# Interface mutations in a minibinder against UPF0301 protein YM304_20770

The target is UPF0301 protein YM304_20770 from Ilumatobacteraceae.

Target sequence: MFGTSVQTKGRLLVATPPLEDPHFDRTVVYVLEHHEDGAIGVVLNRPTIESLDEPLDRWIDLQSVPSSVFGGGPVETTALIALATTKEPLSDDHEHLSPISGEIVSADLSADPAIVAASVDAVRIFRGYAGWGAGQLDGEIAAGAWLVLDAEAGDVFSDDPEDLWHAVLRRQPGRLSWLALAPDDLSLN

Starting binder sequence: MTVVERFQAAFDRIERQVRYLARLVERARRKGGSAGLMSLVKLKIQLLKVQLYAMEHLLKQDPEAKRIFGRAYRRLKRALKRLRGEADELKAAQ

In silico complex, binder last:
């Protein structure tokens, strides 16, 4: 509550229906880091038509389906974040893969993908990210804007991002699964 | 915007992010590098590394831009290398 933050790194922030920010309506955000000085995450369910350009086009064939660049959020839209799963747990000493949580790592897009290809199973690349200043994410969670839910690797690399918001809610116990039944068309009144 | 203006805007943005990274590293030095803070530092270093890698590619393709911005590029690359070294030292001290 006061002075106590919810641990969100490696978990999902699932936008609730009262959230009225069009950047985040019905989004699922994977949290990369949540510290008192700020937080950073990527939106998982906003694929784009963008493909990778030189010099990063070498990564195209490693991308999970749908194999486009995803919109990670409105902050730093010139930046790219690559997430991947590893086939085996990483040591802390890997030069080009950095642990986030569980089997999820970030990958160094400036590296030759051949160096990491044998070590990773899934890759997804995000342009921009969701960012929060000091205390901001904690306040938004306390205000009920986000549900904090456990992530599965299949969420981060979903092959059906349009259904992801519903899928995450649908698998929850109890009343949370009922949110998945909410109408998609908000023009009704 | 002109080509020169686009490069200048990109370098200004990268420079602001390098300054932000420097503040995070200094905070880790003063308050101790908690696992969360060091993870955020590492992520920011990785993002900047990729941005500078892409910038290097663009400069190689445009000799006039390379003439104008090559020094700025090298300065930012050296700054990032120094901050990465500082971050590595803080991690090793834990």
């Amino acid at each position: 509550m006061f002075g106590t933050s919810v641990q969100t790194k490696g978990r999902l922030l699932v936008a609730t229906p009262p959230l009225e920010d069009p950047h985040f309506d019905r989004t699922v955000v994977y949290v990369l880091e949540h510290h008192e000085d700020g937080a950073i995450g990527v939106v998982l369910n906003r694929p784009t038509i963008e493909s990778l350009d030189e010099p990063l086009d070498r990564w195209i064939d490693l991308q999970s389906v749908p194999s486009s660049v995803f919109g990670g959020g409105p902050v730093e839209t010139t930046a790219l974040i690559a997430l991947a799963t590893t086939k085996e747990p990483l040591s802390d000493d890997h030069e080009h893969l950095s642990p986030i949580s569980g089997e999820i790592v970030s990958a160094d897009l400036s590296a030759d993908p051949a160096i990491v290809a044998a070590s990773v199973d899934a890759v997804r690349i995000f342009r921009g990210y969701a960012g929060w200043g000091a205390g901001q994410l904690d306040g938004e969670i306390a205000a009920g804007a986000w549900l904090v839910l456990d992530a599965e690797a299949g969420d981060v690399f979903s092959d059906d991002p349009e259904d992801l918001w519903h899928a995450v809610l649908r698998r929850q116990p109890g009343r949370l699964s009922w949110l998945a039944l909410a109408p998609d068309d908000l023009s009704l009144n | 915007m002109t080509v020169v203006e686009r490069f200048q805007a990109a370098f200004d943005r990268i420079e602001r992010q390098v300054r932000y990274l420097a503040r995070l590293v200094e905070r880790a030095r003063r308050k101790g590098g908690s696992a969360g803070l060091m993870s955020l530092v590492k992520l920011k270093i990785q993002l900047l590394k990729v941005q500078l890698y892409a910038m290097e590619h663009l400069l190689k393709q445009d000799p006039e831009a390379k003439r104008i911005f090559g020094r700025a590029y090298r300065r930012l690359k050296r700054a990032l290398k120094r901050l990465r070294g500082e971050a590595d030292e803080l991690k090793a001290a834990q």

All structures and binding effects described here are computed predictions, and only experiments could confirm them.

## The patch around target Pro55 and Leu56

Candidate 1 makes three mutations in helix 2 of the starting binder, which serves as the reference: leucine 47 to isoleucine, tyrosine 53 to methionine and histidine 57 to glutamate. Leu47 rests on target Ile81, and His57 on target Glu54 and Pro55. Tyr53 covers target Pro55, Leu56 and Ser110 and hydrogen bonds to Arg58.

Predicted binding is about the same, so the reference stays. Ile47 touches target Ala79 and Tyr129 as well as Ile81, Met53 keeps the tyrosine's packing without its hydrogen bond, and Glu57 puts a negative charge near target Glu54. Gains and losses may cancel.

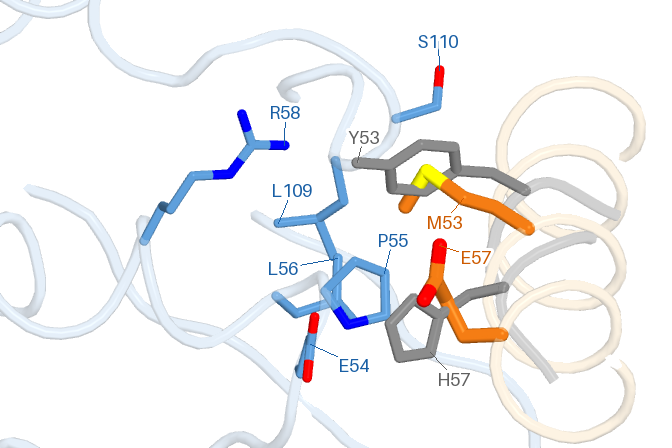
Tyrosine 53 to methionine and histidine 57 to glutamate near target Glu54, Pro55 and Leu56, with old side chains gray, new ones orange and target residues blue. Each close-up shows one of several predicted models, with close polar atoms joined by dashes; the description keeps to bonds found in a majority of the models.

Candidate 2 changes only histidine 57, which lies against target Glu54 and Pro55, to tyrosine. It scores level with the reference and is not kept. Tyr57 retains both contacts and hydrogen bonds to target Glu54, while binder Lys42 and Gln46 lose some packing. A surface hydrogen bond competes with water, which may limit its value.

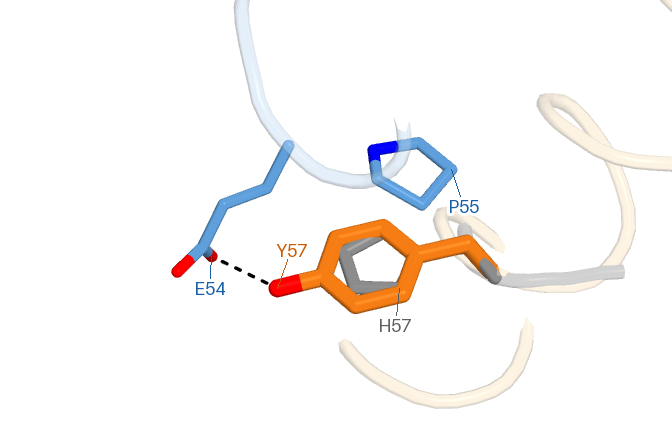
Histidine 57 to tyrosine beside target Glu54 and Pro55.

Candidate 3 mutates tyrosine 53 to glutamine, replacing the ring that contacts target Pro55, Leu56, Arg58 and Ser110. It is predicted to bind much more weakly. Gln53 still touches target Pro55 and Ser110 and hydrogen bonds to the Ser110 backbone, but loses Leu56 and Arg58. Since methionine also lacks the Arg58 bond and is tolerated in candidate 1, the likelier cost is the lost nonpolar cover over Leu56.

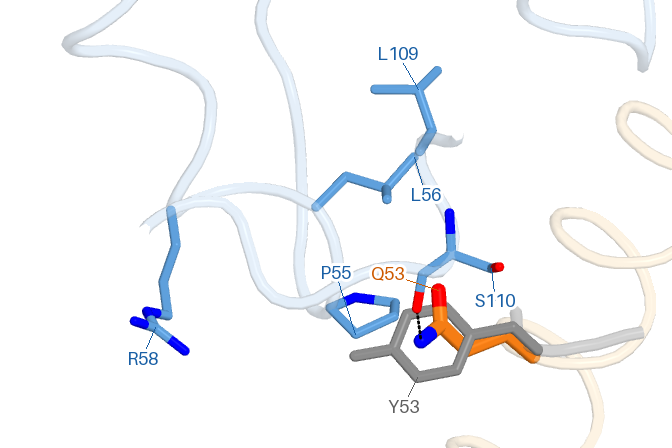
Tyrosine 53 to glutamine near target Pro55, Leu56, Arg58 and Ser110.

## The surfaces around target His35, Asp108 and Leu56

Candidate 4 changes leucine 37 to asparagine near the start of helix 2, where the leucine only grazes target His35 and Asp37. It comes out ahead in the prediction and becomes the reference. Asn37 settles against target His35 and binder Leu47 gains target Ala79, although binder Ser39 loses its hydrogen bonds to target Lys9 and Glu33. An amide plausibly suits this polar edge better than a loosely engaged leucine.

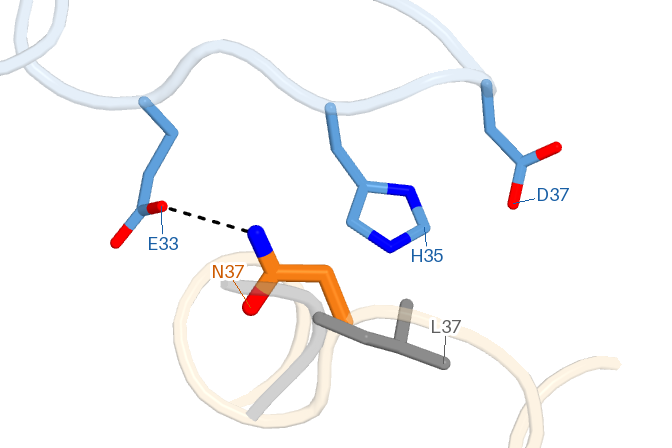
Leucine 37 to asparagine near target Glu33, His35 and Asp37.

Candidate 5 mutates glutamine 46, which hydrogen bonds to the backbone of target Ala107, to glutamate. This is predicted to impair binding severely. Glu46 loses that bond and sits close to target Asp108. The two side chains have nearly the same shape, so charge repulsion and the missing amide donor are the probable causes.

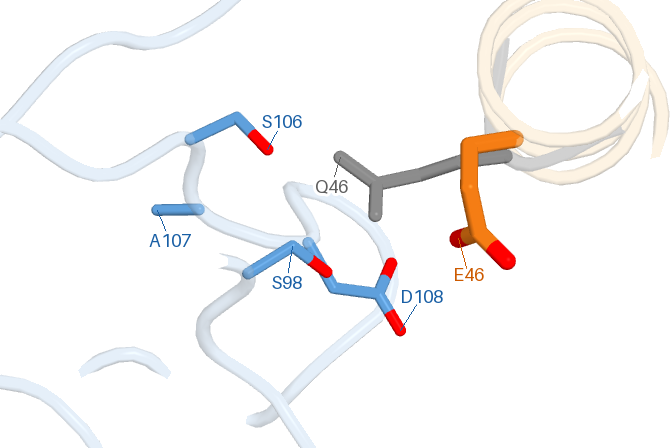
Glutamine 46 to glutamate beside target Ser106, Ala107 and Asp108.

Candidate 6 combines arginine 13 to lysine, tyrosine 53 to tryptophan and histidine 57 to tyrosine. In the reference, Arg13 on helix 1 touches and hydrogen bonds to target Thr78, Tyr53 occupies the target's Pro55 and Leu56 patch, and His57 now hydrogen bonds to target Glu54.

The combination scores far below the reference. The contacts do not show why: Lys13 keeps the Thr78 bond and forms a salt bridge with target Glu76, Trp53 covers the same patch but trades the Arg58 hydrogen bond for packing, and Tyr57 preserves the histidine's contacts. Two enlarged rings a turn apart may fit poorly, but no single mutation can be blamed.

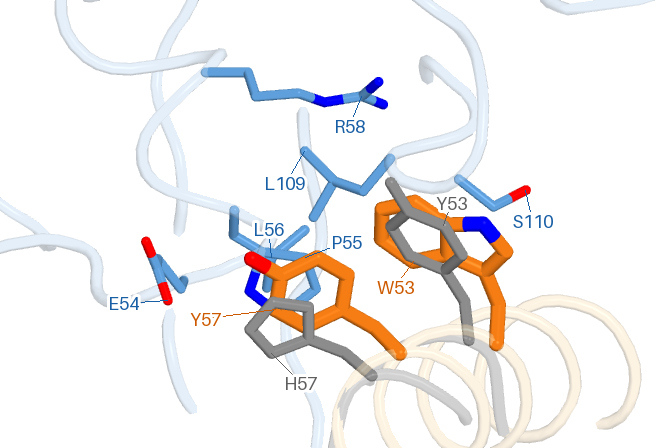
Tyrosine 53 to tryptophan and histidine 57 to tyrosine near target Glu54, Pro55, Leu56 and Arg58.

Candidate 7 changes lysine 49, the salt bridge partner of target Asp108, to tyrosine. Predicted binding is much weaker. Tyr49 finds no stable contact with the target, which suggests that this position contributes through a positive charge that a neutral ring cannot replace.

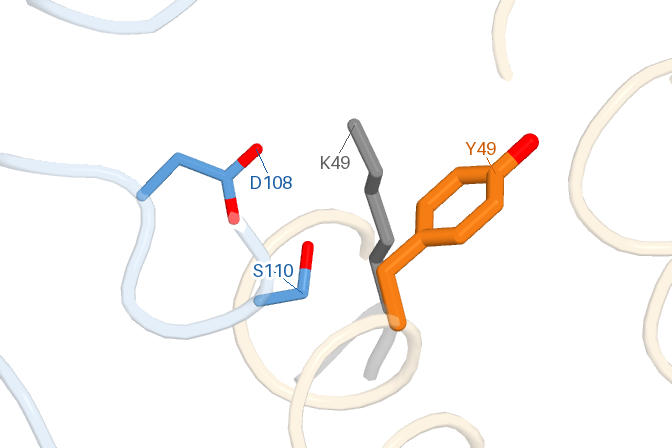
Lysine 49 to tyrosine near target Asp108 and Ser110.

Candidate 8 lengthens asparagine 37, which leans on target His35, to glutamine. It is predicted to bind more tightly and takes over as the reference. Gln37 keeps His35 and adds a hydrogen bond to target Asp37, probably because the extra methylene brings the amide within reach. Binder Leu40 also gains contact with target His35, and binder Gln46 with target Asp108.

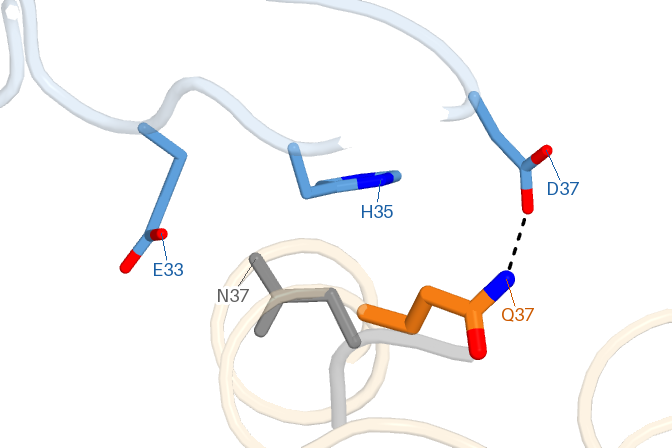
Asparagine 37 to glutamine near target Glu33, His35 and Asp37.

## The nonpolar face of helix 2

Candidate 9 mutates tyrosine 53 to phenylalanine, removing the hydroxyl from the ring that hydrogen bonds to target Arg58. The prediction is essentially unchanged, and the reference keeps tyrosine. Phe53 gives up that bond but still covers target Pro55, Leu56 and Ser110, supporting the idea that packing is this position's main contribution.

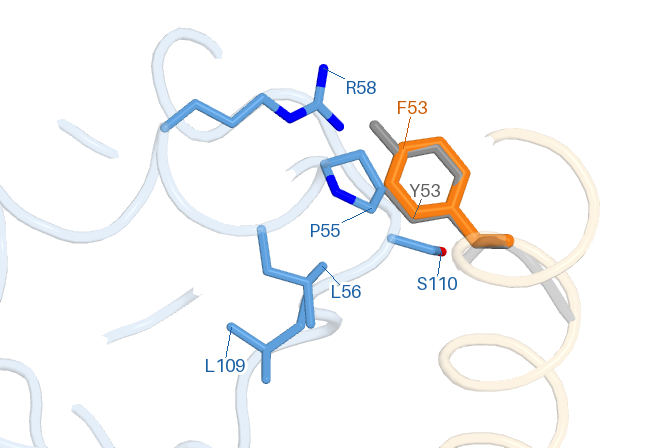
Tyrosine 53 to phenylalanine near target Pro55, Leu56, Arg58 and Ser110.

Candidate 10 changes valine 50, seated against target Leu56 and Leu109, to leucine. It falls far behind in the prediction. Leu50 keeps Leu109 but leaves Leu56 for target Leu80 and Ser110, and binder Arg13 and Gln46 lose packing. The site seems sized for valine, with the longer side chain perhaps disturbing how the helix sits.

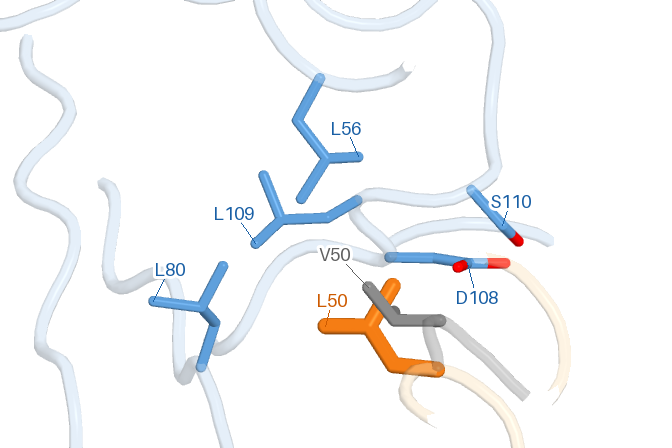
Valine 50 to leucine among target Leu56, Leu80, Leu109 and Ser110.

Candidate 11 brings together leucine 40 to phenylalanine, leucine 47 to isoleucine and tyrosine 53 to phenylalanine. Leu40 touches target His35 and Ile40, Leu47 touches target Ala79, Ile81 and Tyr129, and Tyr53 has its usual packing and its bond to target Arg58.

The set is predicted to improve binding, and all three mutations enter the reference. Phe40 extends to target Glu33, Ile47 lets go of Tyr129, and Phe53 keeps the packing without the bond. Binder Ser34 and Gln37 gain hydrogen bonds to target Glu36. The new contacts cluster around Phe40, but no candidate tests it alone, so the gain belongs to the set.

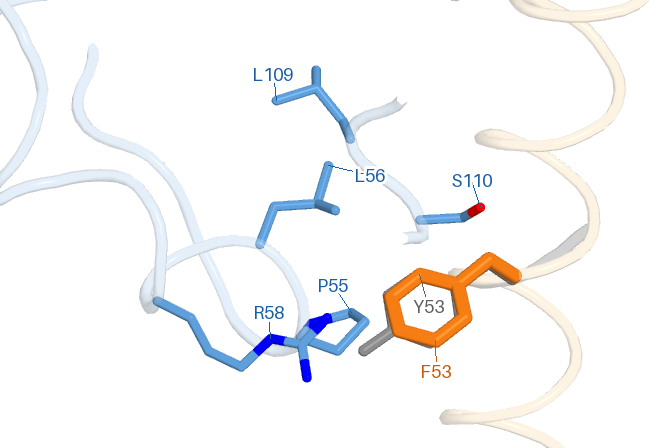
Tyrosine 53 to phenylalanine, one mutation in this set, near target Pro55, Leu56 and Arg58.

## The flanks and center of the interface

Candidate 12 carries glycine 36 to isoleucine, histidine 57 to asparagine and arginine 84 to leucine. Gly36 has only glancing contact with target Glu33 and His35, His57 lies on target Glu54 and Pro55, and Arg84 on helix 3 forms a salt bridge with target Asp93.

It scores below the reference. Ile36 reaches His35, and Asn57 keeps the packing while bonding to the Glu54 backbone, but Leu84 has no lasting partner. Binder Ser34 and Gln37 also release target Glu36. The lost polar contacts may outweigh the added packing.

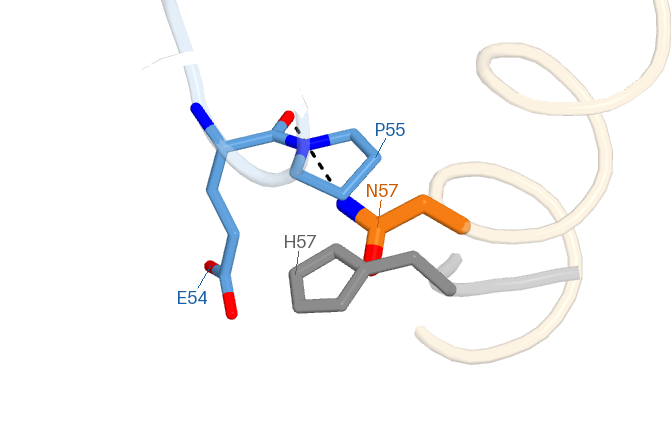
Histidine 57 to asparagine beside target Glu54 and Pro55.

Candidate 13 changes isoleucine 47 to leucine, phenylalanine 53 to glutamine and histidine 57 to arginine. Ile47 contacts target Ala79 and Ile81, while Phe53 and His57 together cover target Glu54, Pro55, Leu56 and Ser110. It is predicted to bind far more weakly, and its placement on the target is too uncertain to describe contacts. Gln53 is a reasonable suspect given candidate 3, though the other mutations may contribute.

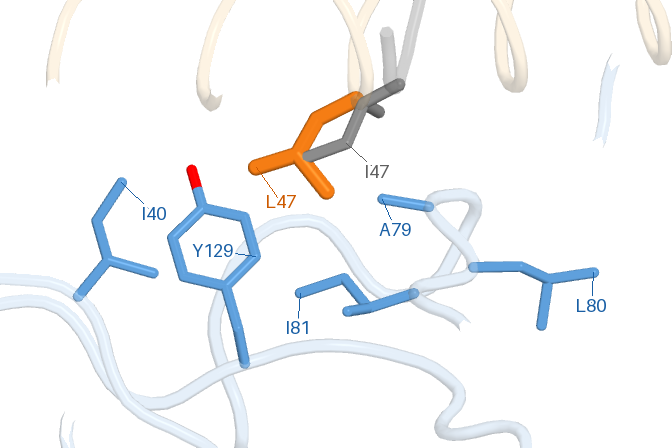
Isoleucine 47 to leucine, with target Ala79, Ile81 and Tyr129.

Candidate 14 mutates lysine 42 to tyrosine, lysine 44 to arginine and arginine 84 to valine. Lys42 and Arg84 both form salt bridges with target Asp93, while Lys44 pairs with target Glu76 and hydrogen bonds to Tyr129.

It comes out behind in the prediction. Neither Tyr42 nor Val84 holds a target contact, and Arg44 merely brushes target Ile40 and Tyr129. The bridge from binder Lys49 to target Asp108 disappears too. Lost charge pairing is the likely explanation, though the individual costs cannot be separated.

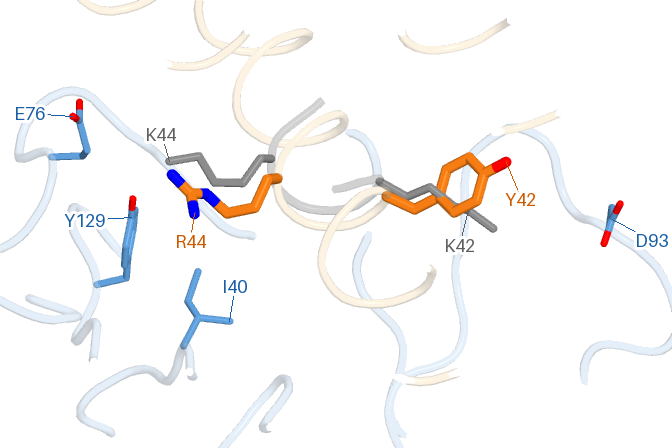
Lysine 44 to arginine and lysine 42 to tyrosine, with target Ile40, Glu76, Asp93 and Tyr129.

Candidate 15 changes leucine 43, which sits on target Leu32 and Ile40, to isoleucine. Predicted binding holds steady, and the reference retains leucine. Ile43 meets the same residues, so this spot appears to accept either branching pattern. Binder Ser39 gains a hydrogen bond to target Glu33, while binder Gln46 loses one to target Ser106.

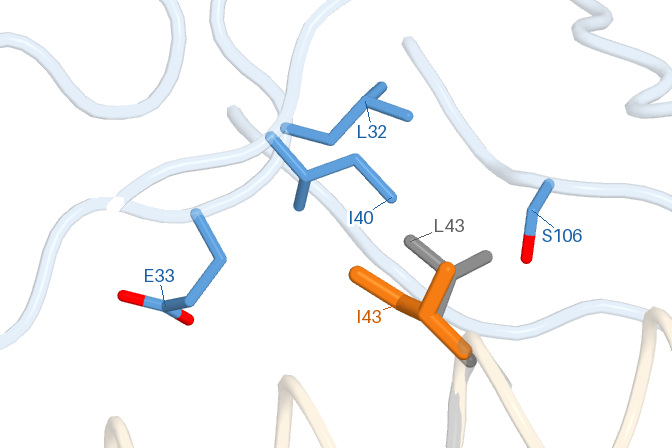
Leucine 43 to isoleucine near target Leu32, Glu33 and Ile40.

## The target loops at Glu36 and Thr78

Candidate 16 shortens glutamine 37 to asparagine. Here the glutamine lies against target His35 and Glu36 and hydrogen bonds to Glu36 and Asp37. The mutation is predicted to impair binding. Asn37 bonds only to His35, binder Ser34 loses target Glu36, and binder Lys44 loses its bridge to target Glu76. As in candidate 8, the longer amide seems better able to reach the acidic loop.

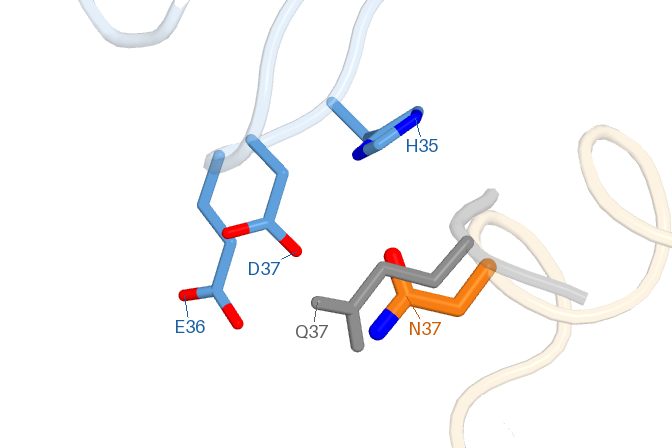
Glutamine 37 to asparagine beside target His35, Glu36 and Asp37.

Candidate 17 combines glutamine 37 to leucine, glutamine 51 to glutamate and alanine 72 to glutamine. Gln37 engages target His35, Glu36 and Asp37, Gln51 hydrogen bonds to target Thr78, and Ala72 on helix 3 makes no consistent contact.

It scores about even with the reference and is not kept. Leu37 retains the packing without the hydrogen bonds, Glu51 bonds to target Thr78 and the Ala79 backbone, and Gln72 stays unengaged. Binder Arg13 gains bonds to target Glu76 and Thr78 as binder Lys44 loses Glu76. Gains around Thr78 may offset a loss at position 37.

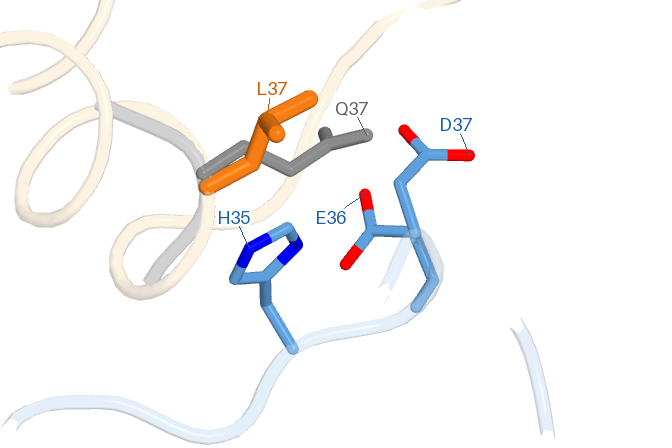
Glutamine 37 to leucine beside target His35, Glu36 and Asp37.

## What the target wants from a binder

Candidate 11 is the best design overall and is predicted to bind far more tightly than the start. Its net mutations are leucine 37 to glutamine, leucine 40 to phenylalanine, leucine 47 to isoleucine and tyrosine 53 to phenylalanine.

Final binder sequence: MTVVERFQAAFDRIERQVRYLARLVERARRKGGSAGQMSFVKLKIQILKVQLFAMEHLLKQDPEAKRIFGRAYRRLKRALKRLRGEADELKAAQ

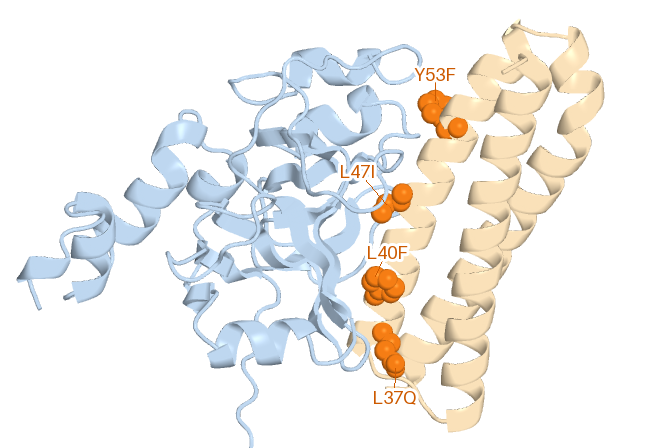
The final complex, with the target pale blue, the binder pale orange and side chains that differ from the start as orange spheres.

The predictions favor a nonpolar stripe along binder helix 2: Phe40, leucine or isoleucine at 43 and 47, a compact valine at 50, and phenylalanine or tyrosine at 53 over target Pro55 and Leu56. Around it they favor neutral amides, with Gln37 reaching target Glu36 and Asp37, and Gln46 bonding to the target Ala107 backbone. They also favor positive charges facing the target's acids, most clearly Lys49 opposite Asp108. Support for Phe40, Ile47, Lys42, Lys44 and Arg84 comes only from combined mutations.

The clearest things to avoid, each with a large predicted cost on its own, are glutamate at 46, tyrosine in place of Lys49, leucine at 50 and glutamine at 53.